Client: A methionine sits in a loop of the target, UPF0102 protein HEAR0176, just ahead of two prolines, and my nanobody is modelled around it.

The target sequence is: MRLPTFLKRPRTARQIVGQMGEDEALRYLQKQGLALIERNFRCKGGEIDLVMQDGDTLVFVEVRKRADKNHGGAAASVTPEKQKRLIVAAHIFLQRYKMPPACRFDVIAIDATEMNWLKNAIES

The starting nanobody is: QLQLVESGGGLVQAGGSLRLSCTASGSTSSQGWFRQGPGKEREFVAVIVISIGMTYYVDSVKGRFTISRDNAKNTLYLQMNSLKSEDTAVYYCAAKDIRSLNDDYWGKGTRVTVSS

Folding the sequences together gives this model.
């Protein structure tokens, strides 16, 4: 079966910028010893940018990148709506486990040339 | 070895309430309740993911059972309200050790009998 031509179209500029931020975050976390479980988990009502394994702990990662320096910093708190969507997605993701492991929510904040890893940054 | 001690089972009339307790000897990543009715396989009832406070219930107990935890006492609770005869079972506490991905631990069980 041949793929339709439109499936091979290049990404838009906004998609490229967002993915570069996530790719950099993933590489950084892998250098810190975390293993990738899944990228871009989506479900009804929620999504998770990266699901990582840190030893015996499952880590749900939100990656935030500021498009330009004139907006609030990427280290600014994740909005309540975004937090709720992340929590809903984690809830659904965890149903694959009979007895879920330890979990946490982390934020990778990307600000121009700086990347900040904020552990346990989202209260659930 | 993680040790789990259940209590709170007993005989209760339909429509009544019971509260089960389970104390763990060490830190856990999740704790939950399973039950085994007469002639049935052990089935999931409820679980709490301790680090993030998420809870899950089997559909048949939603709205009637509430799982909760006292972190200071390392004790899990199952408040069972509006009990039905089909809730009759041995209830087992289960936990995952915080230091393990694969090891699940089980209590000896506490019997709940719901009479009409």

How do they meet?

Consultant: Every structure and outcome here is computed, with no measurement behind it. Numbering runs sequentially along each chain, without an antibody scheme. That methionine is target M99, surrounded by binder F34, V47, A94, K96 and D104. Binder S29 and S30 hydrogen-bond to the backbone of target P100. Binder M54 and Y56 lie against the helix carrying target H91, binder S51 and I52 meet a strand at target C103, and binder L101 touches target Q53, D56 and P101. This design is our first reference, meaning the best so far.

Client: Would G32->L/V49->F/Y56->L leave the nanobody binding any differently from the reference?

Consultant: Yes, far more weakly, by prediction. In the reference, binder G32 grazes target M99, V49 rests on target P100, and Y56 meets target H91 and Q95. The variant cannot be placed reliably. Two enlarged side chains may crowd the target loop, but no single mutation can be blamed.

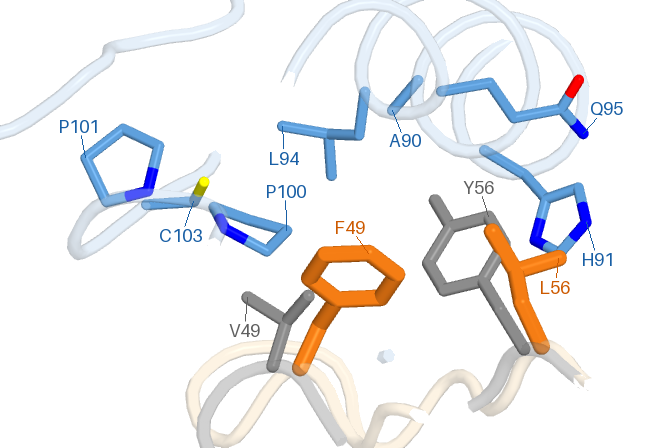
V49->F and Y56->L overlaid on the reference pose near target H91 and P100, with old side chains gray, new ones orange and target residues blue. Only one of the repeated predictions is pictured each time, with dashes for its possible hydrogen bonds; some don't hold up in repeat predictions, and the text doesn't count them.

Client: In what direction, if any, would S29->W/S100->H move binding?

Consultant: Sharply downward, in the prediction. Binder S29 lies against target P101 and A102, while binder S100 only brushes target D56. No dependable pose emerges afterwards. Tryptophan may simply need more room than the serine leaves.

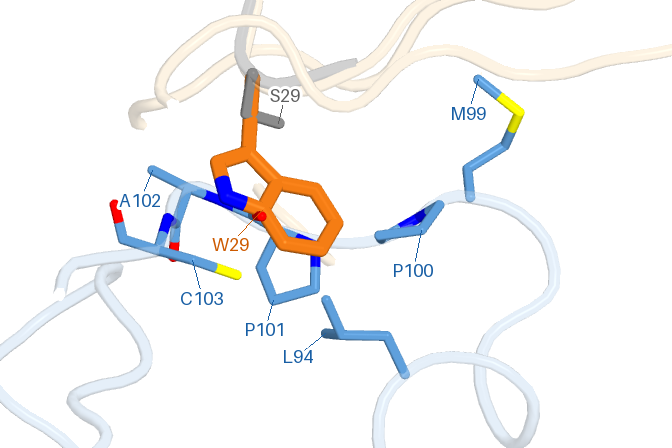
S29->W overlaid on the reference pose beside target P100, P101 and A102.

Client: True or false: Y56->Q makes the nanobody a weaker binder.

Consultant: False, it is predicted to bind more strongly, and becomes the reference. Glutamine keeps the contact and backbone hydrogen bond with target H91 but gives up target Q95. Elsewhere, binder W106 gains contact with target K98. A slimmer side chain may let the nanobody settle differently.

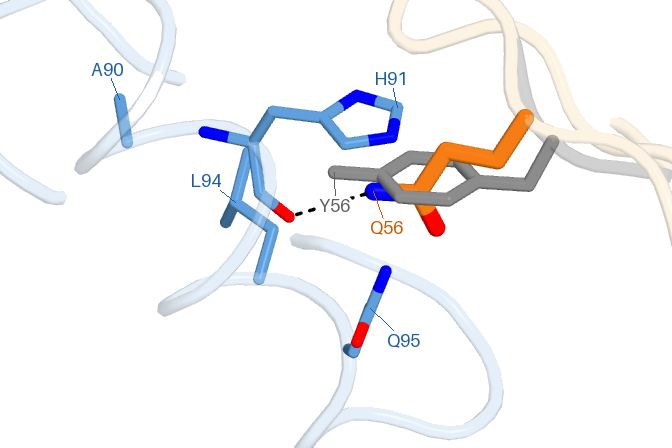
Y56->Q beside target H91, L94 and Q95.

Client: Compared with the reference, does S29->G/S30->F improve binding?

Consultant: No, predicted binding declines steeply. Binder S29 touches target P101 and A102, and binder S30 hydrogen-bonds to the backbone of target P100. The variant's placement is uncertain. Phenylalanine's side chain cannot make that bond, and glycine may loosen the binder's loop, so either could contribute.

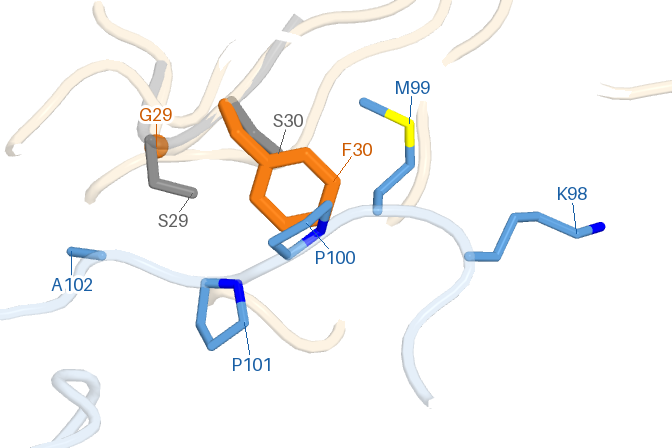
S29->G and S30->F overlaid on the reference pose near target P100, P101 and A102.

Client: With Q56->Y/L101->F, would the complex be more or less stable?

Consultant: More stable, as modelled, and this becomes the reference. Binder F101 keeps leucine's contacts with target Q53, D56 and P101, adds target L58 and Y97, and hydrogen-bonds through its backbone to target D56. The restored tyrosine touches target H91 without the hydrogen bond. Binder K96 gains a bond to the backbone of target M99, while binder S29 loses target P101.

Only L101->F now separates this design from the start, so it earns the credit for that net gain, probably because the ring fills a partly hydrophobic patch more fully.

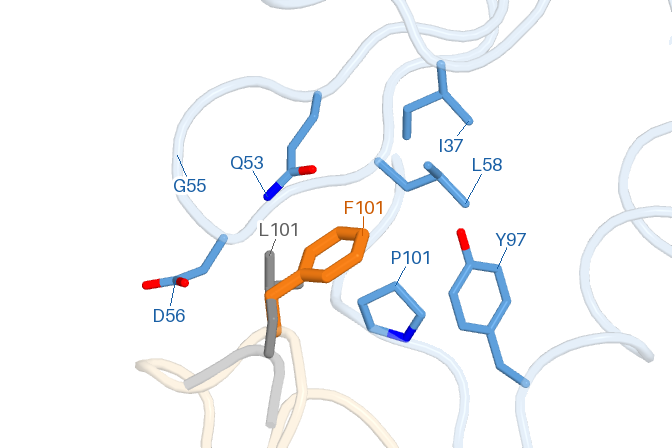
L101->F among target Q53, D56, L58, Y97 and P101.

Client: Would V47->Y/S100->R/D104->G make it bind any differently?

Consultant: Yes, it is expected to bind much more weakly. In the reference, binder V47 contacts target P100, binder D104 flanks target M99, and binder S100 skims target D56. With no trustworthy pose for the variant, I can only infer that adding bulk on one side and removing it on another spoils the fit around the loop.

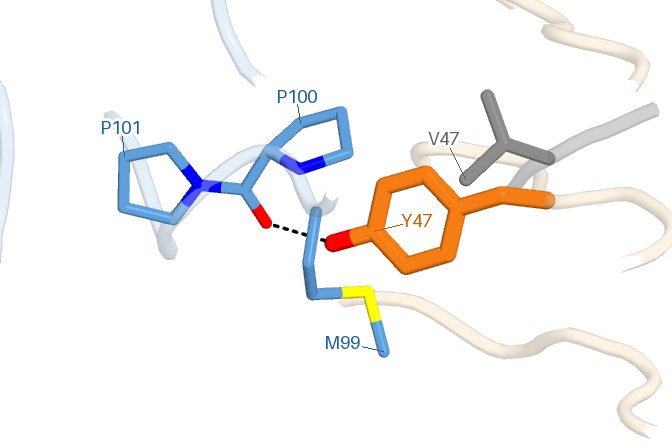
V47->Y beside target M99, P100 and P101.

Client: Which way, if any, would S30->I/I98->Y/F101->K move binding?

Consultant: Far downward, computationally, leaving no credible pose. Isoleucine removes the hydroxyl that binder S30 offers target P100, and lysine puts a charge where the ring meets target L58 and Y97. Either could be costly. Binder I98 has only a glancing contact with target D56 to lose.

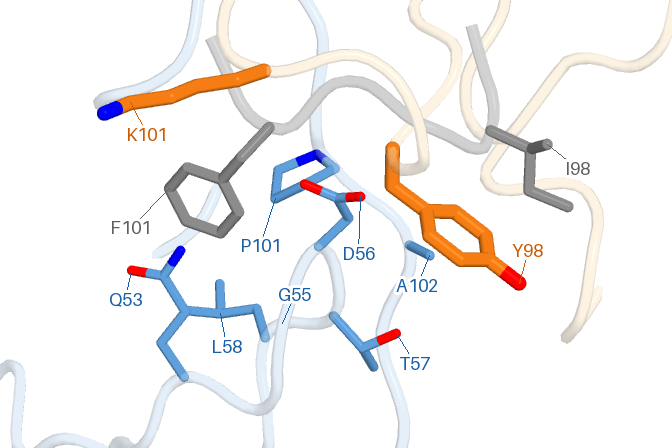
F101->K and I98->Y overlaid on the reference pose near target D56, L58 and P101.

Client: True or false: S29->A/G53->N/T55->I weakens binding.

Consultant: False, predicted binding strengthens, and all three mutations enter the reference. Binder A29 touches target P101 as well as A102, where the serine reaches only A102. Binder N53 newly grazes target S124, and binder position 55 makes no lasting contact either way. A methyl group plausibly suits those nonpolar neighbours, but the three effects cannot be separated.

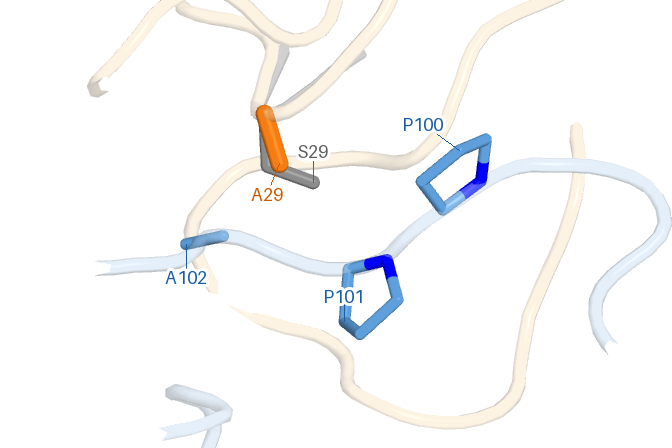
S29->A beside target P100, P101 and A102.

Client: Does the Q31->M version bind better than the reference?

Consultant: No, predicted binding is on a par, so Q31 stays. Both side chains make only marginal contact with target M99, which suggests that the extra hydrophobicity has little to act on.

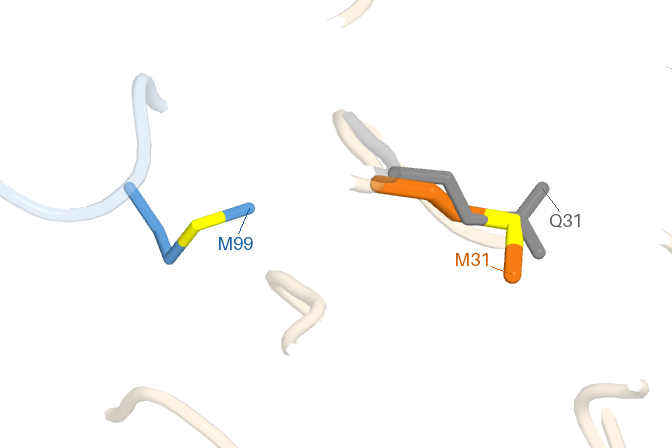
Q31->M near target M99.

Client: If S30->N/F101->Y went in, would the complex be more or less stable?

Consultant: Much less stable, by prediction, with no reliable arrangement of the chains. Both mutations look mild, yet asparagine may be too long to reproduce serine's bond to target P100, and tyrosine adds a hydroxyl to a ring lying against target L58 and Y97. Either or both could be responsible.

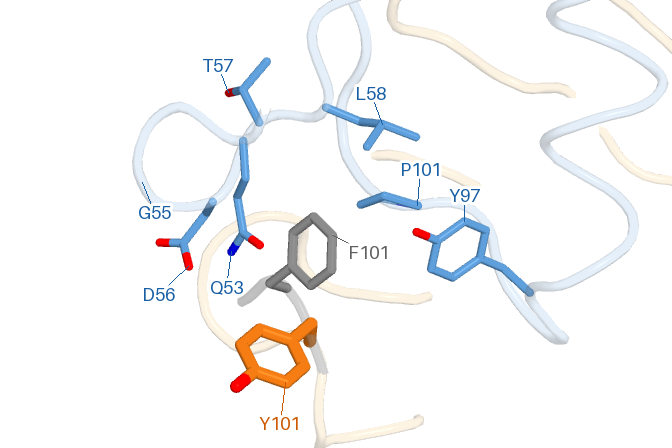
F101->Y overlaid on the reference pose among target Q53, D56, L58 and Y97.

Client: Would R99->S leave the nanobody binding any differently?

Consultant: No, essentially no differently in the prediction, and the reference stands. Arginine and serine alike just skim target D56, so the binder's positive charge here seems to add little despite the nearby acid.

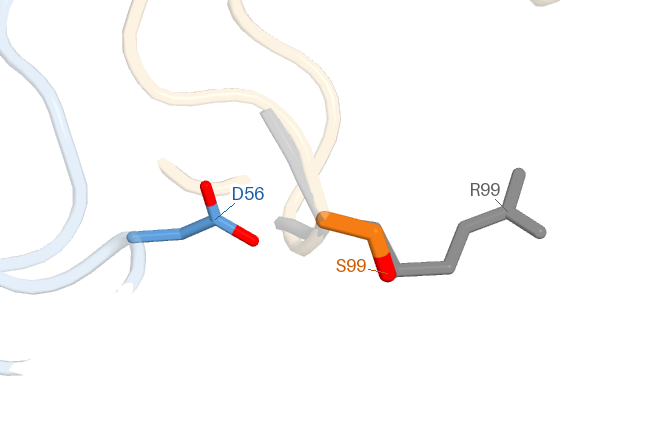
R99->S near target D56.

Client: In what direction, if any, would S30->Y/V47->K/A95->T shift binding?

Consultant: Steeply downward, as computed. Binder S30 and V47 both sit against target P100, and binder A95 lightly touches target M99. The variant finds no convincing pose. A large ring and a charged side chain both seem poor matches for the close quarters around that proline.

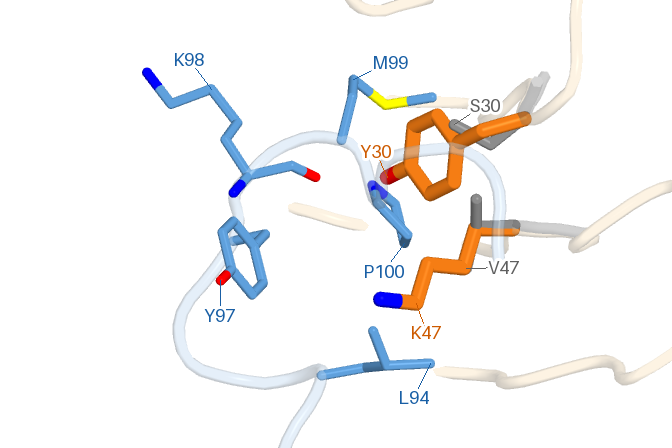
S30->Y and V47->K overlaid on the reference pose near target M99 and P100.

Client: True or false: V47->I/M54->N/A95->Y makes a weaker binder.

Consultant: True, it is predicted to be far weaker. In the reference, binder V47 meets target P100, M54 meets target H91, and A95 is at the fringe of target M99. The new contacts cannot be determined. Alanine to tyrosine is the biggest size change and might distort the binder near the methionine, though the other mutations may matter too.

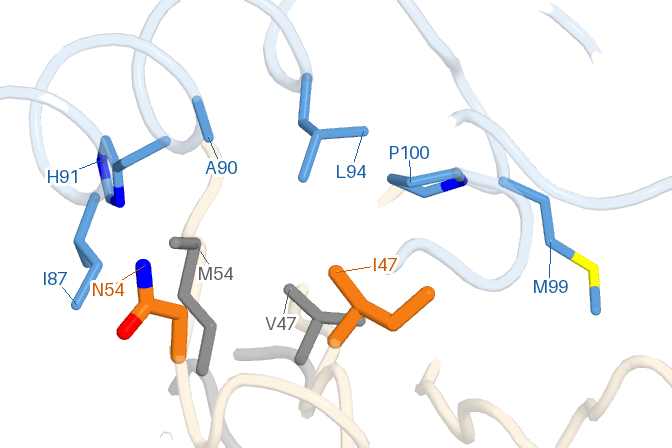
M54->N and V47->I near target H91, M99 and P100.

Client: Against the reference, does S51->Y/I52->K improve binding?

Consultant: No, modelled binding declines, though a pose survives. Binder Y51 trades serine's bond to the backbone of target C103 for one to target I122, and lies along target C103, R104 and F105. Binder K52 also bonds to target I122 and touches S124, but loses isoleucine's packing with target C103 and F105 and its backbone bond to S124.

Elsewhere, binder V47 reaches target M99 and Y56 bonds to target H91, while binder V49 loses target C103 and K96 its bond to target M99. The new contacts apparently do not make up for the old.

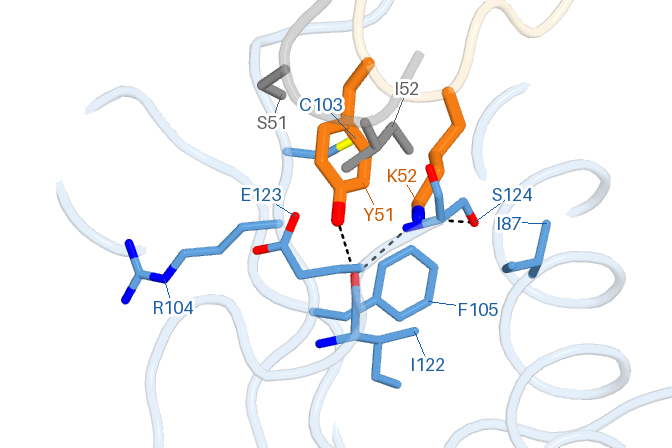
S51->Y and I52->K near target C103, F105, I122 and S124.

Client: Would Y56->W/F101->P make the complex more or less stable?

Consultant: About equally stable, by prediction, so the reference is kept. Binder W56 extends beyond target H91 to L94, Q95 and P100, hydrogen-bonding to Q95. Proline retains only target D56 among phenylalanine's partners, and binder K96 loses its bond to target M99. A gain on the helix may offset these losses.

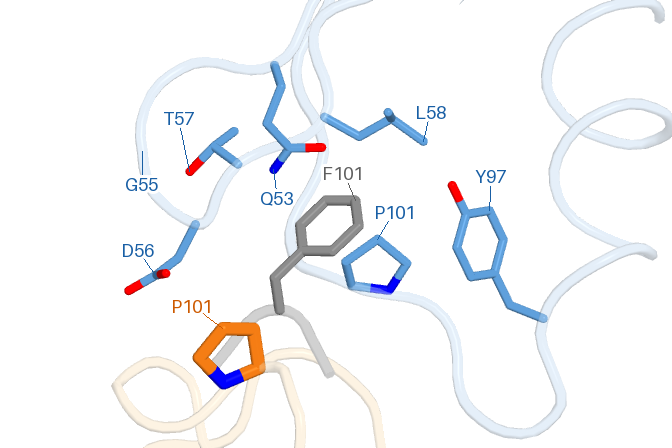
F101->P among target Q53, D56, L58 and Y97.

Client: Would V47->W/V49->F/A95->V change how well it binds?

Consultant: Yes, expected binding is much weaker. Both original binder valines rest on target P100, V49 also touches target C103, and binder A95 grazes target M99. The variant has no dependable placement. All three replacements are hydrophobic but larger, which points to overcrowding.

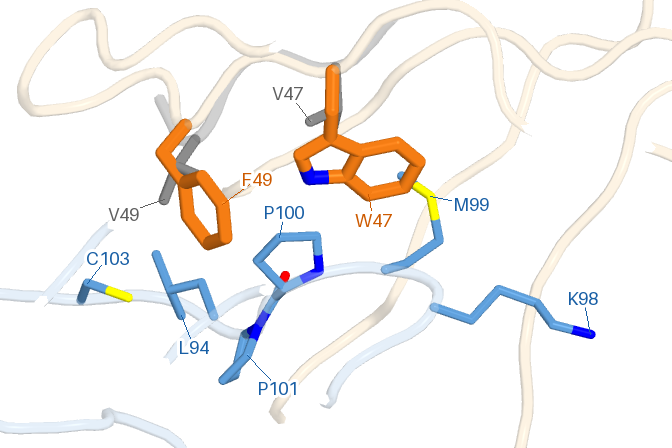
V47->W and V49->F overlaid on the reference pose around target M99, P100 and C103.

Client: Which way, if any, would G32->L/Y56->F/D104->W move binding?

Consultant: Far downward, in the prediction. Binder D104 lies against target M99, with binder G32 just within reach of it, and Y56 contacts target H91. No reliable pose remains. Leucine and tryptophan may intrude on the methionine's space, although neither is tested alone.

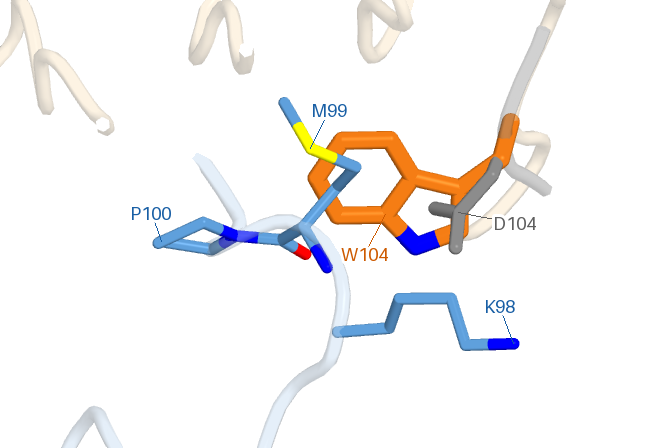
D104->W overlaid on the reference pose beside target K98, M99 and P100.

Client: Which design ranks best overall?

Consultant: The one carrying S29->A/G53->N/T55->I/L101->F. It is predicted to bind far better than the start, with a confidently modelled interface.

Its sequence is: QLQLVESGGGLVQAGGSLRLSCTASGSTASQGWFRQGPGKEREFVAVIVISINMIYYVDSVKGRFTISRDNAKNTLYLQMNSLKSEDTAVYYCAAKDIRSFNDDYWGKGTRVTVSS

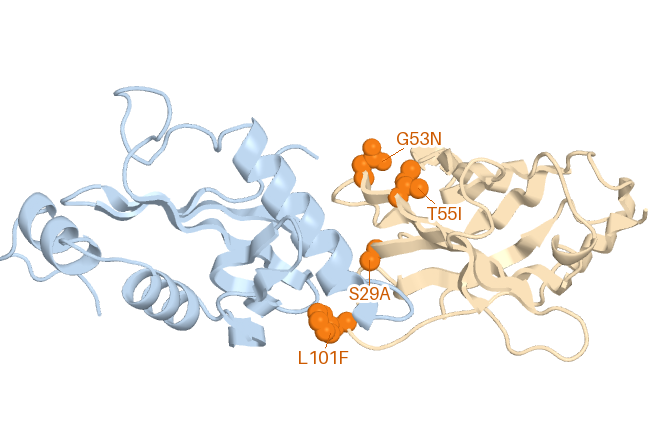
The whole final complex, with the target pale blue, the binder pale orange and side chains that differ from the start as orange spheres.

Client: What does this target want from a binder?

Consultant: The predictions favor a close fit around target M99, P100 and P101. Binder F34, A94, K96 and D104 enclose the methionine, while compact A29, S30, V47 and V49 meet the prolines, with S30 supplying a hydrogen bond to the target backbone.

Beside that loop, they favor phenylalanine over leucine at binder position 101, reaching target L58 and Y97. Along the target strand, they favor small, hydrogen-bonding S51 paired with hydrophobic I52. Binder position 56, facing target H91, is more accommodating, since glutamine, tyrosine and tryptophan all appear in well-ranked designs. Binder positions 31 and 99 each accept the one replacement tried.

They disfavor added bulk around the target loop. Every variant that replaces binder S30 or D104, or enlarges G32, V47, V49 or A95, fares far worse, as do those with tryptophan at 29 or with lysine or tyrosine at 101. Those mutations always come with others, so the warning applies to the pattern more firmly than to any one of them.